Substitutions in a nanobody directed against a cupin domain protein

The target is a cupin type-2 domain-containing protein from Haloferax sulfurifontis.

Target sequence: MVEHAALADLPPVMHASVFETDRPKTVRLRLEAGDEVPAHSHPGFDIVFHVVDGRMELTLDGETHEVAAGELMRFGGDRDISPRAPVDCSAVLVFAPTADD

Starting nanobody, numbered sequentially along the chain: QVQLVESGGGSVQAGGSLRLSCAASGYTISKNINAWFRQAPGKGDERVAVINEVIFMRNYADSVKGRFTISQDNAKNTVYLQMNSLKPEDTALYYCASNPSGIARSKFDNWGQGTQVTVSS

A model of the two together, with the target as the first chain:
Amino acid sequence: MVEHAALADLPPVMHASVFETDRPKTVRLRLEAGDEVPAHSHPGFDIVFHVVDGRMELTLDGETHEVAAGELMRFGGDRDISPRAPVDCSAVLVFAPTADD
Amino acid sequence: QVQLVESGGGSVQAGGSLRLSCAASGYTISKNINAWFRQAPGKGDERVAVINEVIFMRNYADSVKGRFTISQDNAKNTVYLQMNSLKPEDTALYYCASNPSGIARSKFDNWGQGTQVTVSS
């Protein structure tokens, strides 16, 4: 089955599921200036993090990376992850299950 | 109409356990940010735990980490707080909250009325 979505049609919530499938799970993160997501992890996944609008400060295991619109990061979900918004911003996240070792 | 109704509070001796429930109606918790807050007498609110299953996220206040567990049952539209190894310092009114937009206390627009937890030494 093929799914098609427009980011503009997603509800104005912090985390919106982009597709119905969770393989891979795709989420649009939306933050207002000053917002942050508390540190958390996603064991069993690798994360592709694509900033679409604005910019984010992404803290991974205590190290902060600035990610601007049009930029991507990839990292393991076993890290402690905390996005913060210095400005209104949005990103698309893809949660890719890790395969067997 | 949105309602959040807490239950499971009560009195327990130090070292004991309680499980709080927060049943939602008129509102679907599965796609939202759900949290437990507590307020002890003479103190401000403390966010005890937060859950967002859309991204598999759970986070806890340092004061309860390792002792409390937040969870939710989407089929029952209910959020839980399992509280173990309770201490007198955990005595407070516990209440749940939910919102779709953010983590800051000011973002939460749906609140329960609370359930009292009293821990005696």

All structures and binding effects described here come from computation rather than measurement.

The first trial makes p.Val54Glu in the binder's CDR2, and predicted binding to the target is impaired. Val54 rests against His15 and Val27, both on strands of the target. With glutamate, the complex cannot be modelled reliably. A likely explanation is that a carboxylate is costly to bury against a partly nonpolar surface. The starting sequence remains the working design.

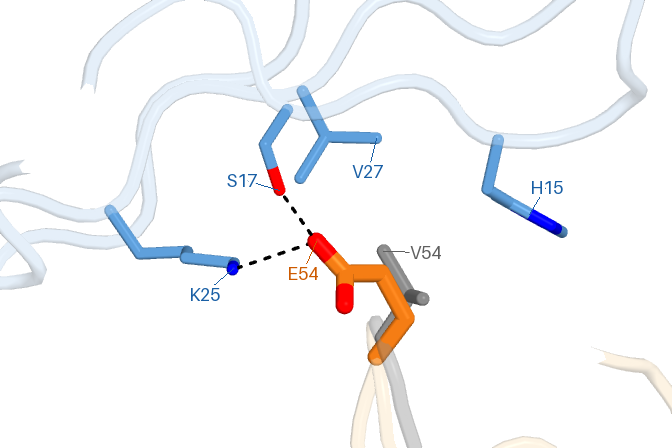
The site of p.Val54Glu beside target His15 and Val27, with the old side chain gray, the new one orange and target residues blue. Here and below, any dashes link polar atoms that lie close in one sampled model; a bond that most other predictions lack is treated as absent in the text.

If we make p.Met57Ile, also in CDR2, predicted binding goes down sharply. Met57 lies against His40 in a target loop, whereas the isoleucine variant has no dependable placement on the target. Both side chains are hydrophobic, so shape may be the difficulty: isoleucine branches at the beta carbon, putting bulk near the backbone where methionine is slender. Met57 stays.

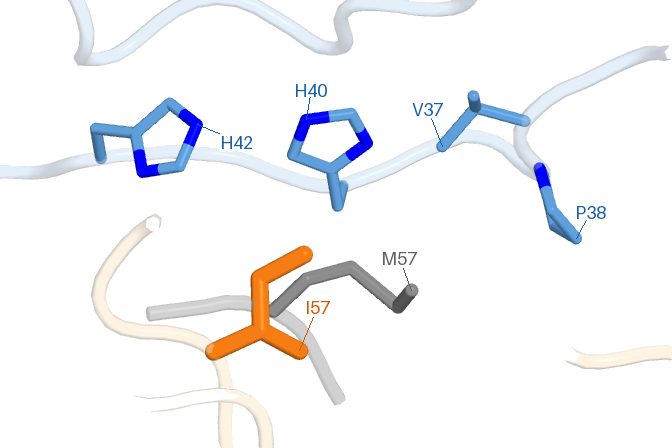
The site of p.Met57Ile with target Val37, Pro38 and His40.

The CDR3 substitution p.Ile103Phe yields a binder predicted to grip the target much more firmly than the working design. Ile103 touches target Met14 and Pro38. Phenylalanine keeps both and also reaches His15 and Val37, so its broad, flat ring probably fills the space between these two stretches of the target more completely. Elsewhere, binder Met57 gains contact with Pro38, while binder Asn52 loses its hydrogen bond to His15, a loss apparently outweighed by the added packing. Phe103 enters the working design.

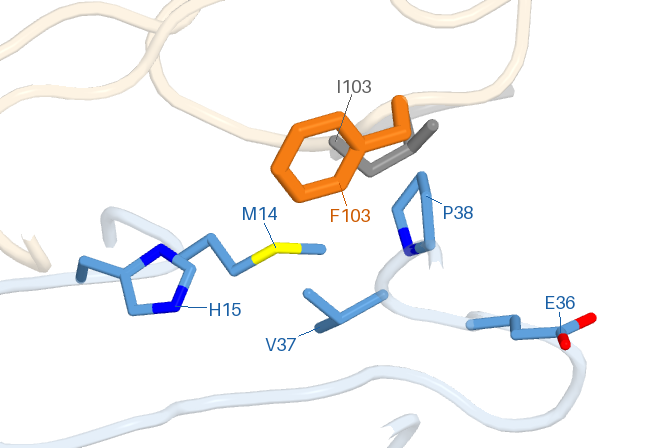
The site of p.Ile103Phe with target Met14, His15, Val37 and Pro38.

Carrying p.Ile55His in CDR2, the binder is impaired in predicted binding relative to the working design. Ile55 nestles among target His15, Val27, His40 and Phe95, and its backbone forms a hydrogen bond to His42. Histidine preserves that bond and the packing with His15 and His40, and adds a hydrogen bond to His15, but it loses Val27 and Phe95. The new polar interaction seems a poor exchange for this hydrophobic contact, and Ile55 is retained.

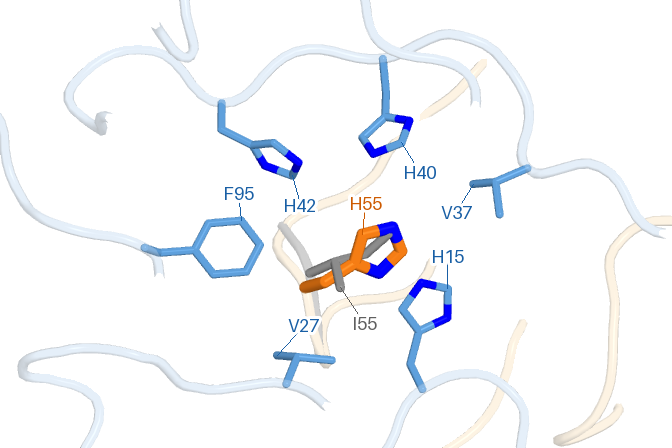
The site of p.Ile55His with target His15, Val27, His40, His42 and Phe95.

With p.Asn59Ser in place in CDR2, predicted binding is about the same as for the working design. Asn59 lies against target Pro38 and forms a hydrogen bond to the backbone of Ala39, while the shorter serine only grazes them. Other binder residues may compensate: Asn52 recovers its hydrogen bond to His15, Ile55 packs against His42, and Met57 meets Val37. With no net gain, the working design keeps Asn59.

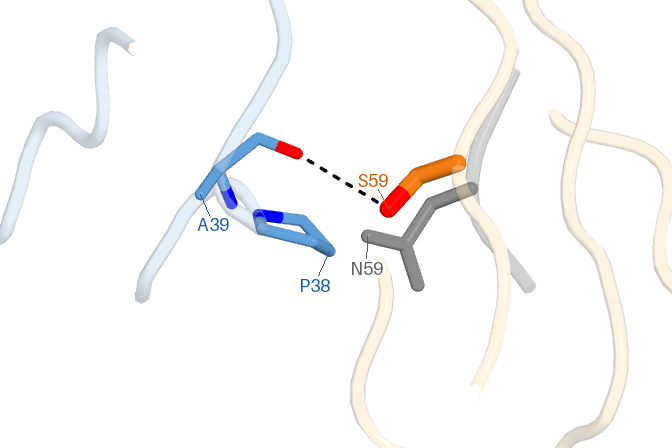
The site of p.Asn59Ser with target Pro38 and Ala39.

Predicted binding under p.Gly102Asn, in CDR3, is severely impaired. Gly102 makes only glancing contact with target Met14. Asparagine packs against Met14 and forms a hydrogen bond to Asp35, which looks attractive in isolation. However, binder Ile33 loses its contact with Met14, and binder Lys107 loses its salt bridges to Glu32 and Asp35. Adding a side chain here appears to disturb the seating of the surrounding loops, so Gly102 is kept.

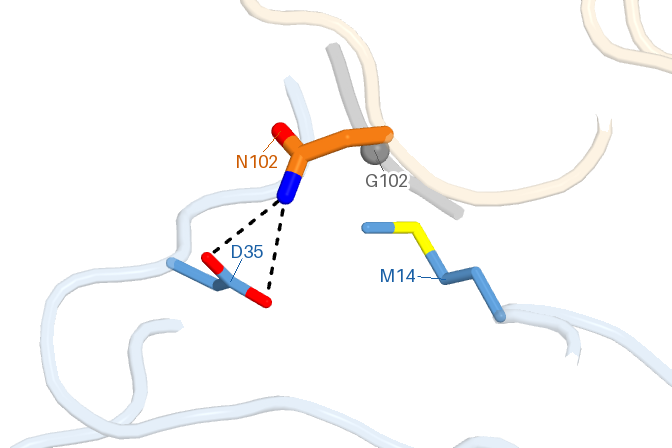
The site of p.Gly102Asn with target Met14 and Asp35.

If we make p.Ile55Leu in CDR2, predicted binding goes down. Leucine retains the contact with target His15 and the backbone hydrogen bond to His42, but gives up Val27, His40 and Phe95. Binder Ile33 gains a contact with His15, evidently too little to compensate. Because leucine and isoleucine are isomers, the result suggests that the position of the branch matters in this pocket, beyond hydrophobicity alone. Ile55 stays.

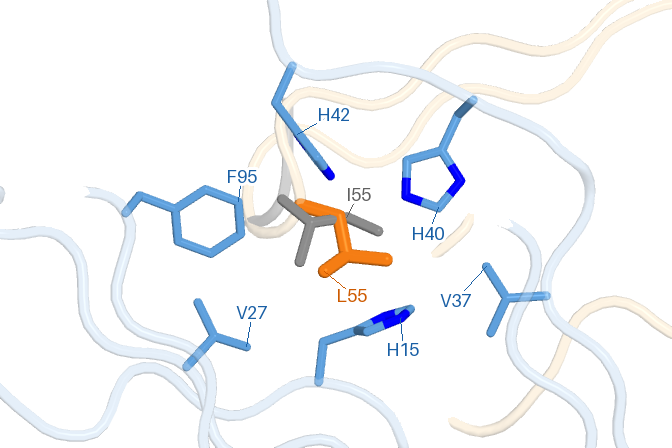
The site of p.Ile55Leu with target His15, Val27, His40 and Phe95.

The CDR2 substitution p.Met57Leu yields a binder expected to grip the target more firmly than the working design. Met57 touches target Pro38 and His40, whereas leucine packs against His40 alone, so the contacts do not explain the gain. One possibility is that leucine has less conformational freedom to lose on binding than methionine, while avoiding the beta branch of isoleucine. Leu57 joins Phe103 in the working design.

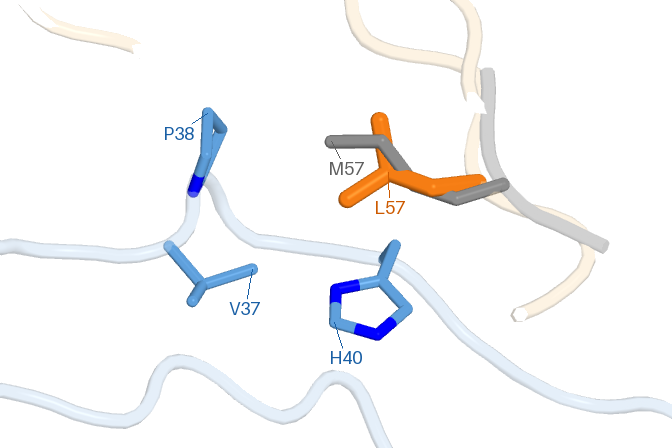
The site of p.Met57Leu with target Val37, Pro38 and His40.

Carrying p.Ile55Leu, now alongside Leu57, the binder is greatly impaired in predicted binding. In this background Ile55 packs against target His15, Val27 and His40. Leucine again holds only His15 and the backbone hydrogen bond to His42. Seeing the same retreat from Val27 and His40 in both backgrounds strengthens the inference that the pocket suits the shape of isoleucine, which is retained.

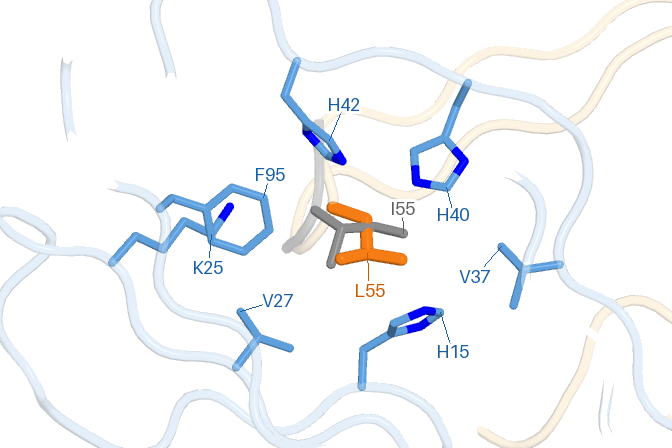
The site of p.Ile55Leu in the Leu57 background, with target His15, Val27, His40 and His42.

With p.Val54Ile in place in CDR2, computed binding is about the same as for the working design. Isoleucine packs against target His15 and Val27 just as valine does, although the backbone hydrogen bond that Val54 makes to Lys25 in the working design is lost. Taken with the glutamate result, this suggests that the position suits a nonpolar side chain but gains nothing from a little more length. Val54 remains.

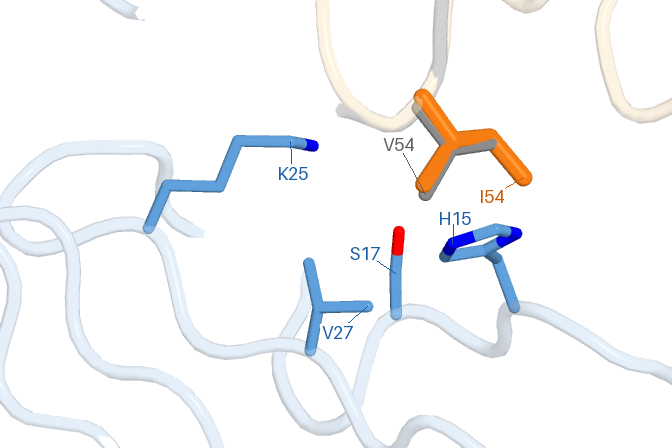
The site of p.Val54Ile with target His15, Lys25 and Val27.

Predicted binding under p.Pro100Leu, in CDR3, is preserved. Both proline and leucine lie against target Val13 and make a backbone-to-backbone hydrogen bond with Met14, though binder Ile33 loses touch with Met14 in the variant. A main-chain bond can survive a change of side chain, and either nonpolar residue can cover Val13, which may account for the tolerance. The working design keeps Pro100.

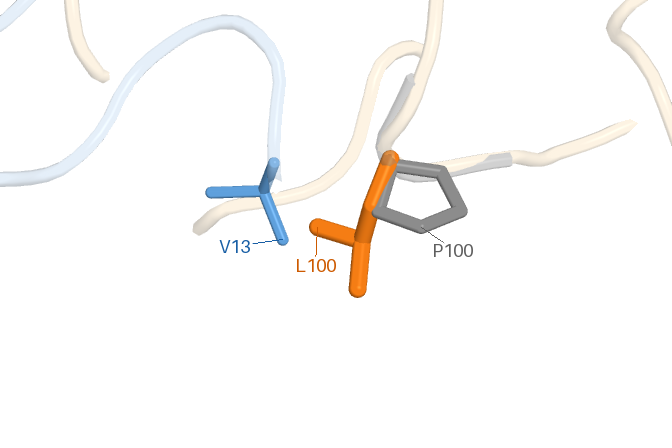
The site of p.Pro100Leu with target Val13.

If we make p.Leu57Phe in CDR2, predicted binding goes down. The ring keeps leucine's contact with target His40 and extends to Pro38, but binder Asn59 loses its own packing against Pro38. The larger side chain may simply displace its neighbour, and touching more of the target from one position need not improve the whole interface. Leu57 stays.

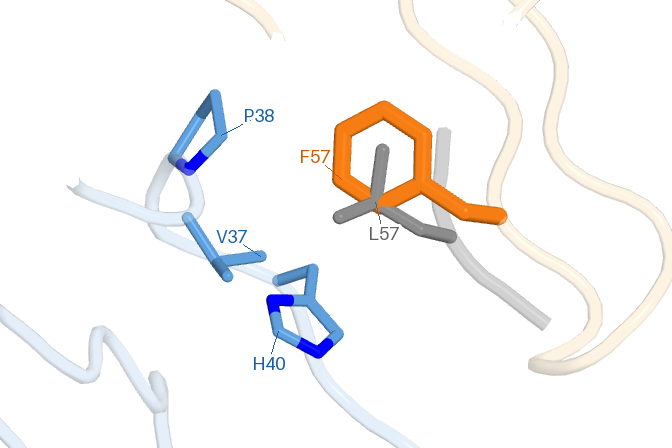
The site of p.Leu57Phe with target Val37, Pro38 and His40.

The substitution p.Leu57Arg yields a binder predicted to grip the target far less firmly than the working design. Leu57 packs against target His40, but no trustworthy arrangement of the complex emerges with arginine. A long, positively charged side chain is plausibly ill suited to the largely uncharged surface around Val37, Pro38 and His40. Leucine is again retained.

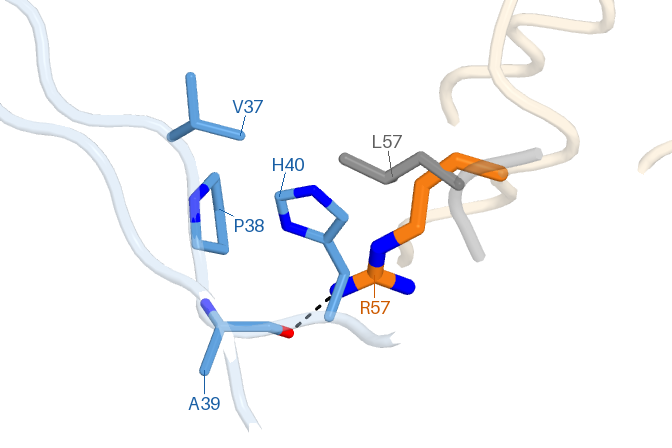
The site of p.Leu57Arg with target Val37, Pro38, Ala39 and His40.

Carrying p.Ile33Phe in CDR1, the binder is severely impaired in predicted binding. Ile33 lies against target Met14, a residue also contacted by binder Pro100 and Phe103. The phenylalanine variant cannot be placed with confidence, so its contacts are unknown, but an aromatic ring may be too bulky for this shared space. The working design keeps Ile33.

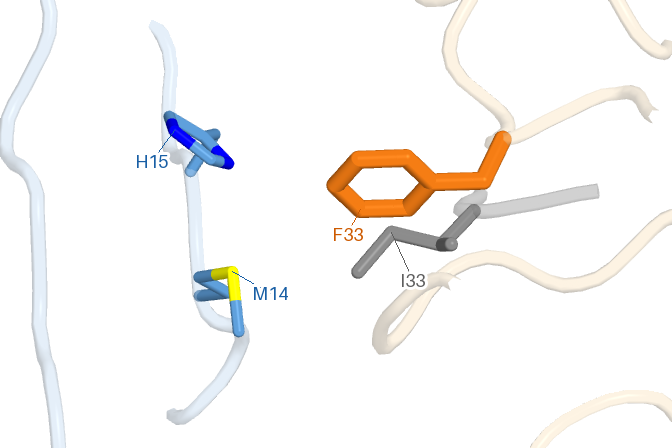
The site of p.Ile33Phe with target Met14 and His15.

With p.Phe56His in place in CDR2, predicted binding is about the same as for the working design. Phe56 packs against Lys25 and Phe45 on the target's strands, whereas histidine merely brushes Lys25 and Ser41. That this packing can be lost with little effect suggests that it contributes little. Phe56 is left in place.

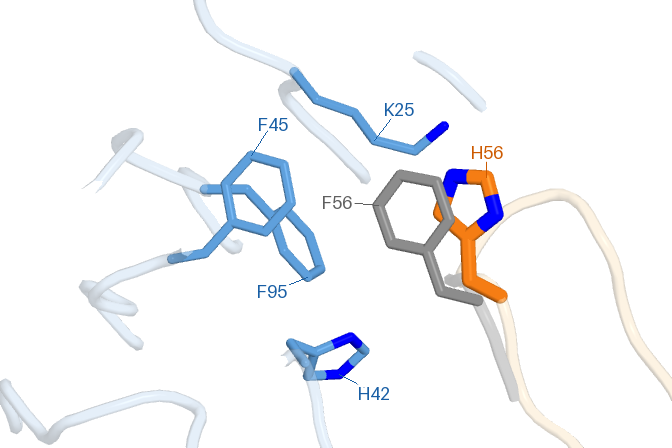
The site of p.Phe56His with target Lys25, His42 and Phe45.

Predicted binding under p.Phe103Leu, in CDR3, is greatly impaired. Leucine still touches target Met14, Val37 and Pro38, but no longer reaches His15. The earlier isoleucine also lacked this contact and also fared far less well than phenylalanine. Both comparisons point to the value of a ring broad enough to span the site as far as His15. Phe103 stays.

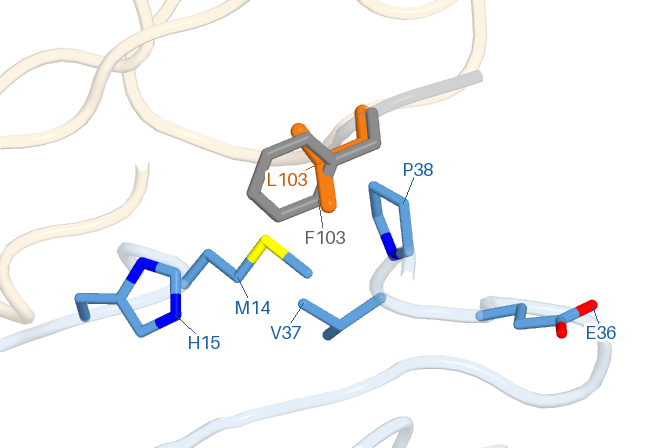
The site of p.Phe103Leu with target Met14, His15, Val37 and Pro38.

If we make p.Phe103Trp, predicted binding goes down steeply. Phenylalanine fits among target Met14, His15, Val37 and Pro38, while the tryptophan variant gives no reliable model of the complex. Aromatic character alone is therefore not sufficient, and the larger indole probably exceeds the room available. Phe103 is retained.

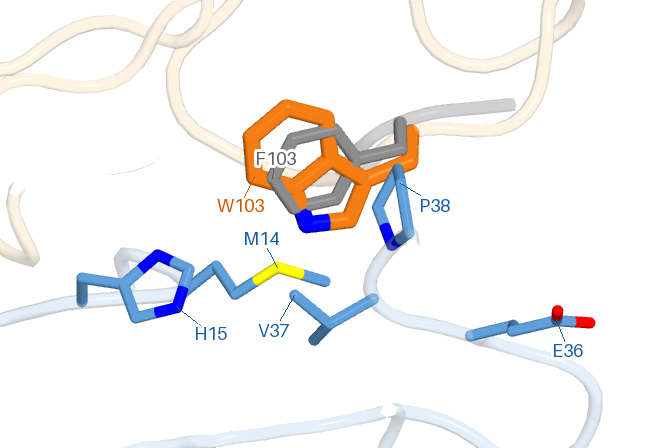
The site of p.Phe103Trp with target Met14, His15, Val37 and Pro38.

The CDR2 substitution p.Phe56Ile yields a binder expected to grip the target about as firmly as the working design. Isoleucine keeps the contact with target Lys25 and loses that with Phe45. As with histidine, contact with Phe45 appears dispensable, and the position accepts quite different side chains. Phe56 remains, since nothing is gained.

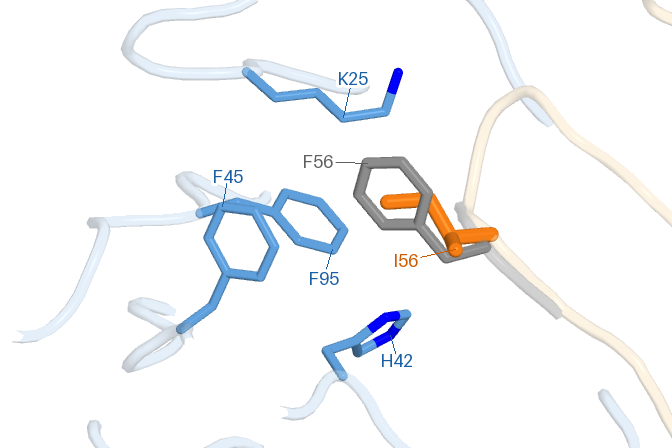
The site of p.Phe56Ile with target Lys25 and Phe45.

Carrying p.Gly102Gln in CDR3, the binder is severely impaired in predicted binding. Glycine sits just within reach of target Met14, and with glutamine the binder's position on the target becomes uncertain. Together with the asparagine result, this suggests that the loop has little room for a side chain here, or needs a backbone conformation that glycine adopts most easily. Gly102 is kept.

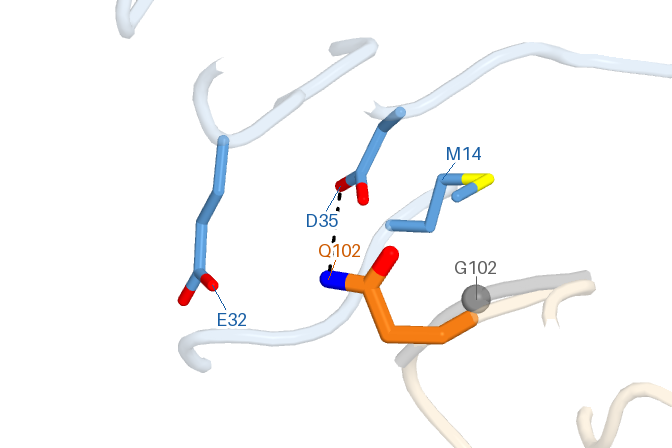
The site of p.Gly102Gln with target Met14, Glu32 and Asp35.

The best design overall carries p.Met57Leu and p.Ile103Phe. Its predicted binding is far better than that of the starting nanobody, and its interface is modelled with moderate confidence.

Final sequence: QVQLVESGGGSVQAGGSLRLSCAASGYTISKNINAWFRQAPGKGDERVAVINEVIFLRNYADSVKGRFTISQDNAKNTVYLQMNSLKPEDTALYYCASNPSGFARSKFDNWGQGTQVTVSS

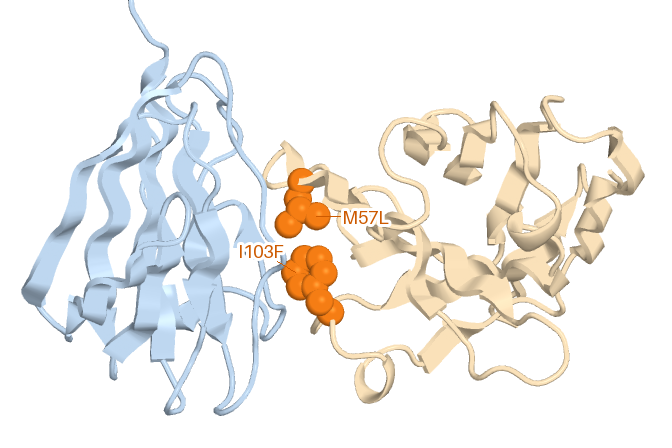
The final complex, with the target pale blue, the binder pale orange and the substituted Leu57 and Phe103 side chains as orange spheres.

Against this target, the predictions favor closely fitted nonpolar side chains in CDR2 and CDR3. Binder position 103 does best with phenylalanine, which spans target Met14, His15, Val37 and Pro38; isoleucine and leucine seem too small and tryptophan too large. Position 55 favors isoleucine over leucine or histidine against target His15, Val27 and His40, with its backbone bonded to His42. Position 57 favors leucine against His40, followed by methionine, and disfavors isoleucine, phenylalanine and arginine. Position 54 accepts valine or isoleucine against His15 and Val27, but not glutamate.

Around this core, the predictions favor keeping Gly102 and Ile33 of the binder, where the larger residues tried are costly. Binder Lys107 forms salt bridges with target Glu32 and Asp35 that are probably worth preserving, although it is never substituted itself. Binder positions 56, 59 and 100 tolerate the changes tried without benefiting. The changes to avoid are charge at positions 54 and 57, extra bulk near target Met14 beyond the Phe103 ring, and new hydrogen bonds gained at the expense of established packing or salt bridges.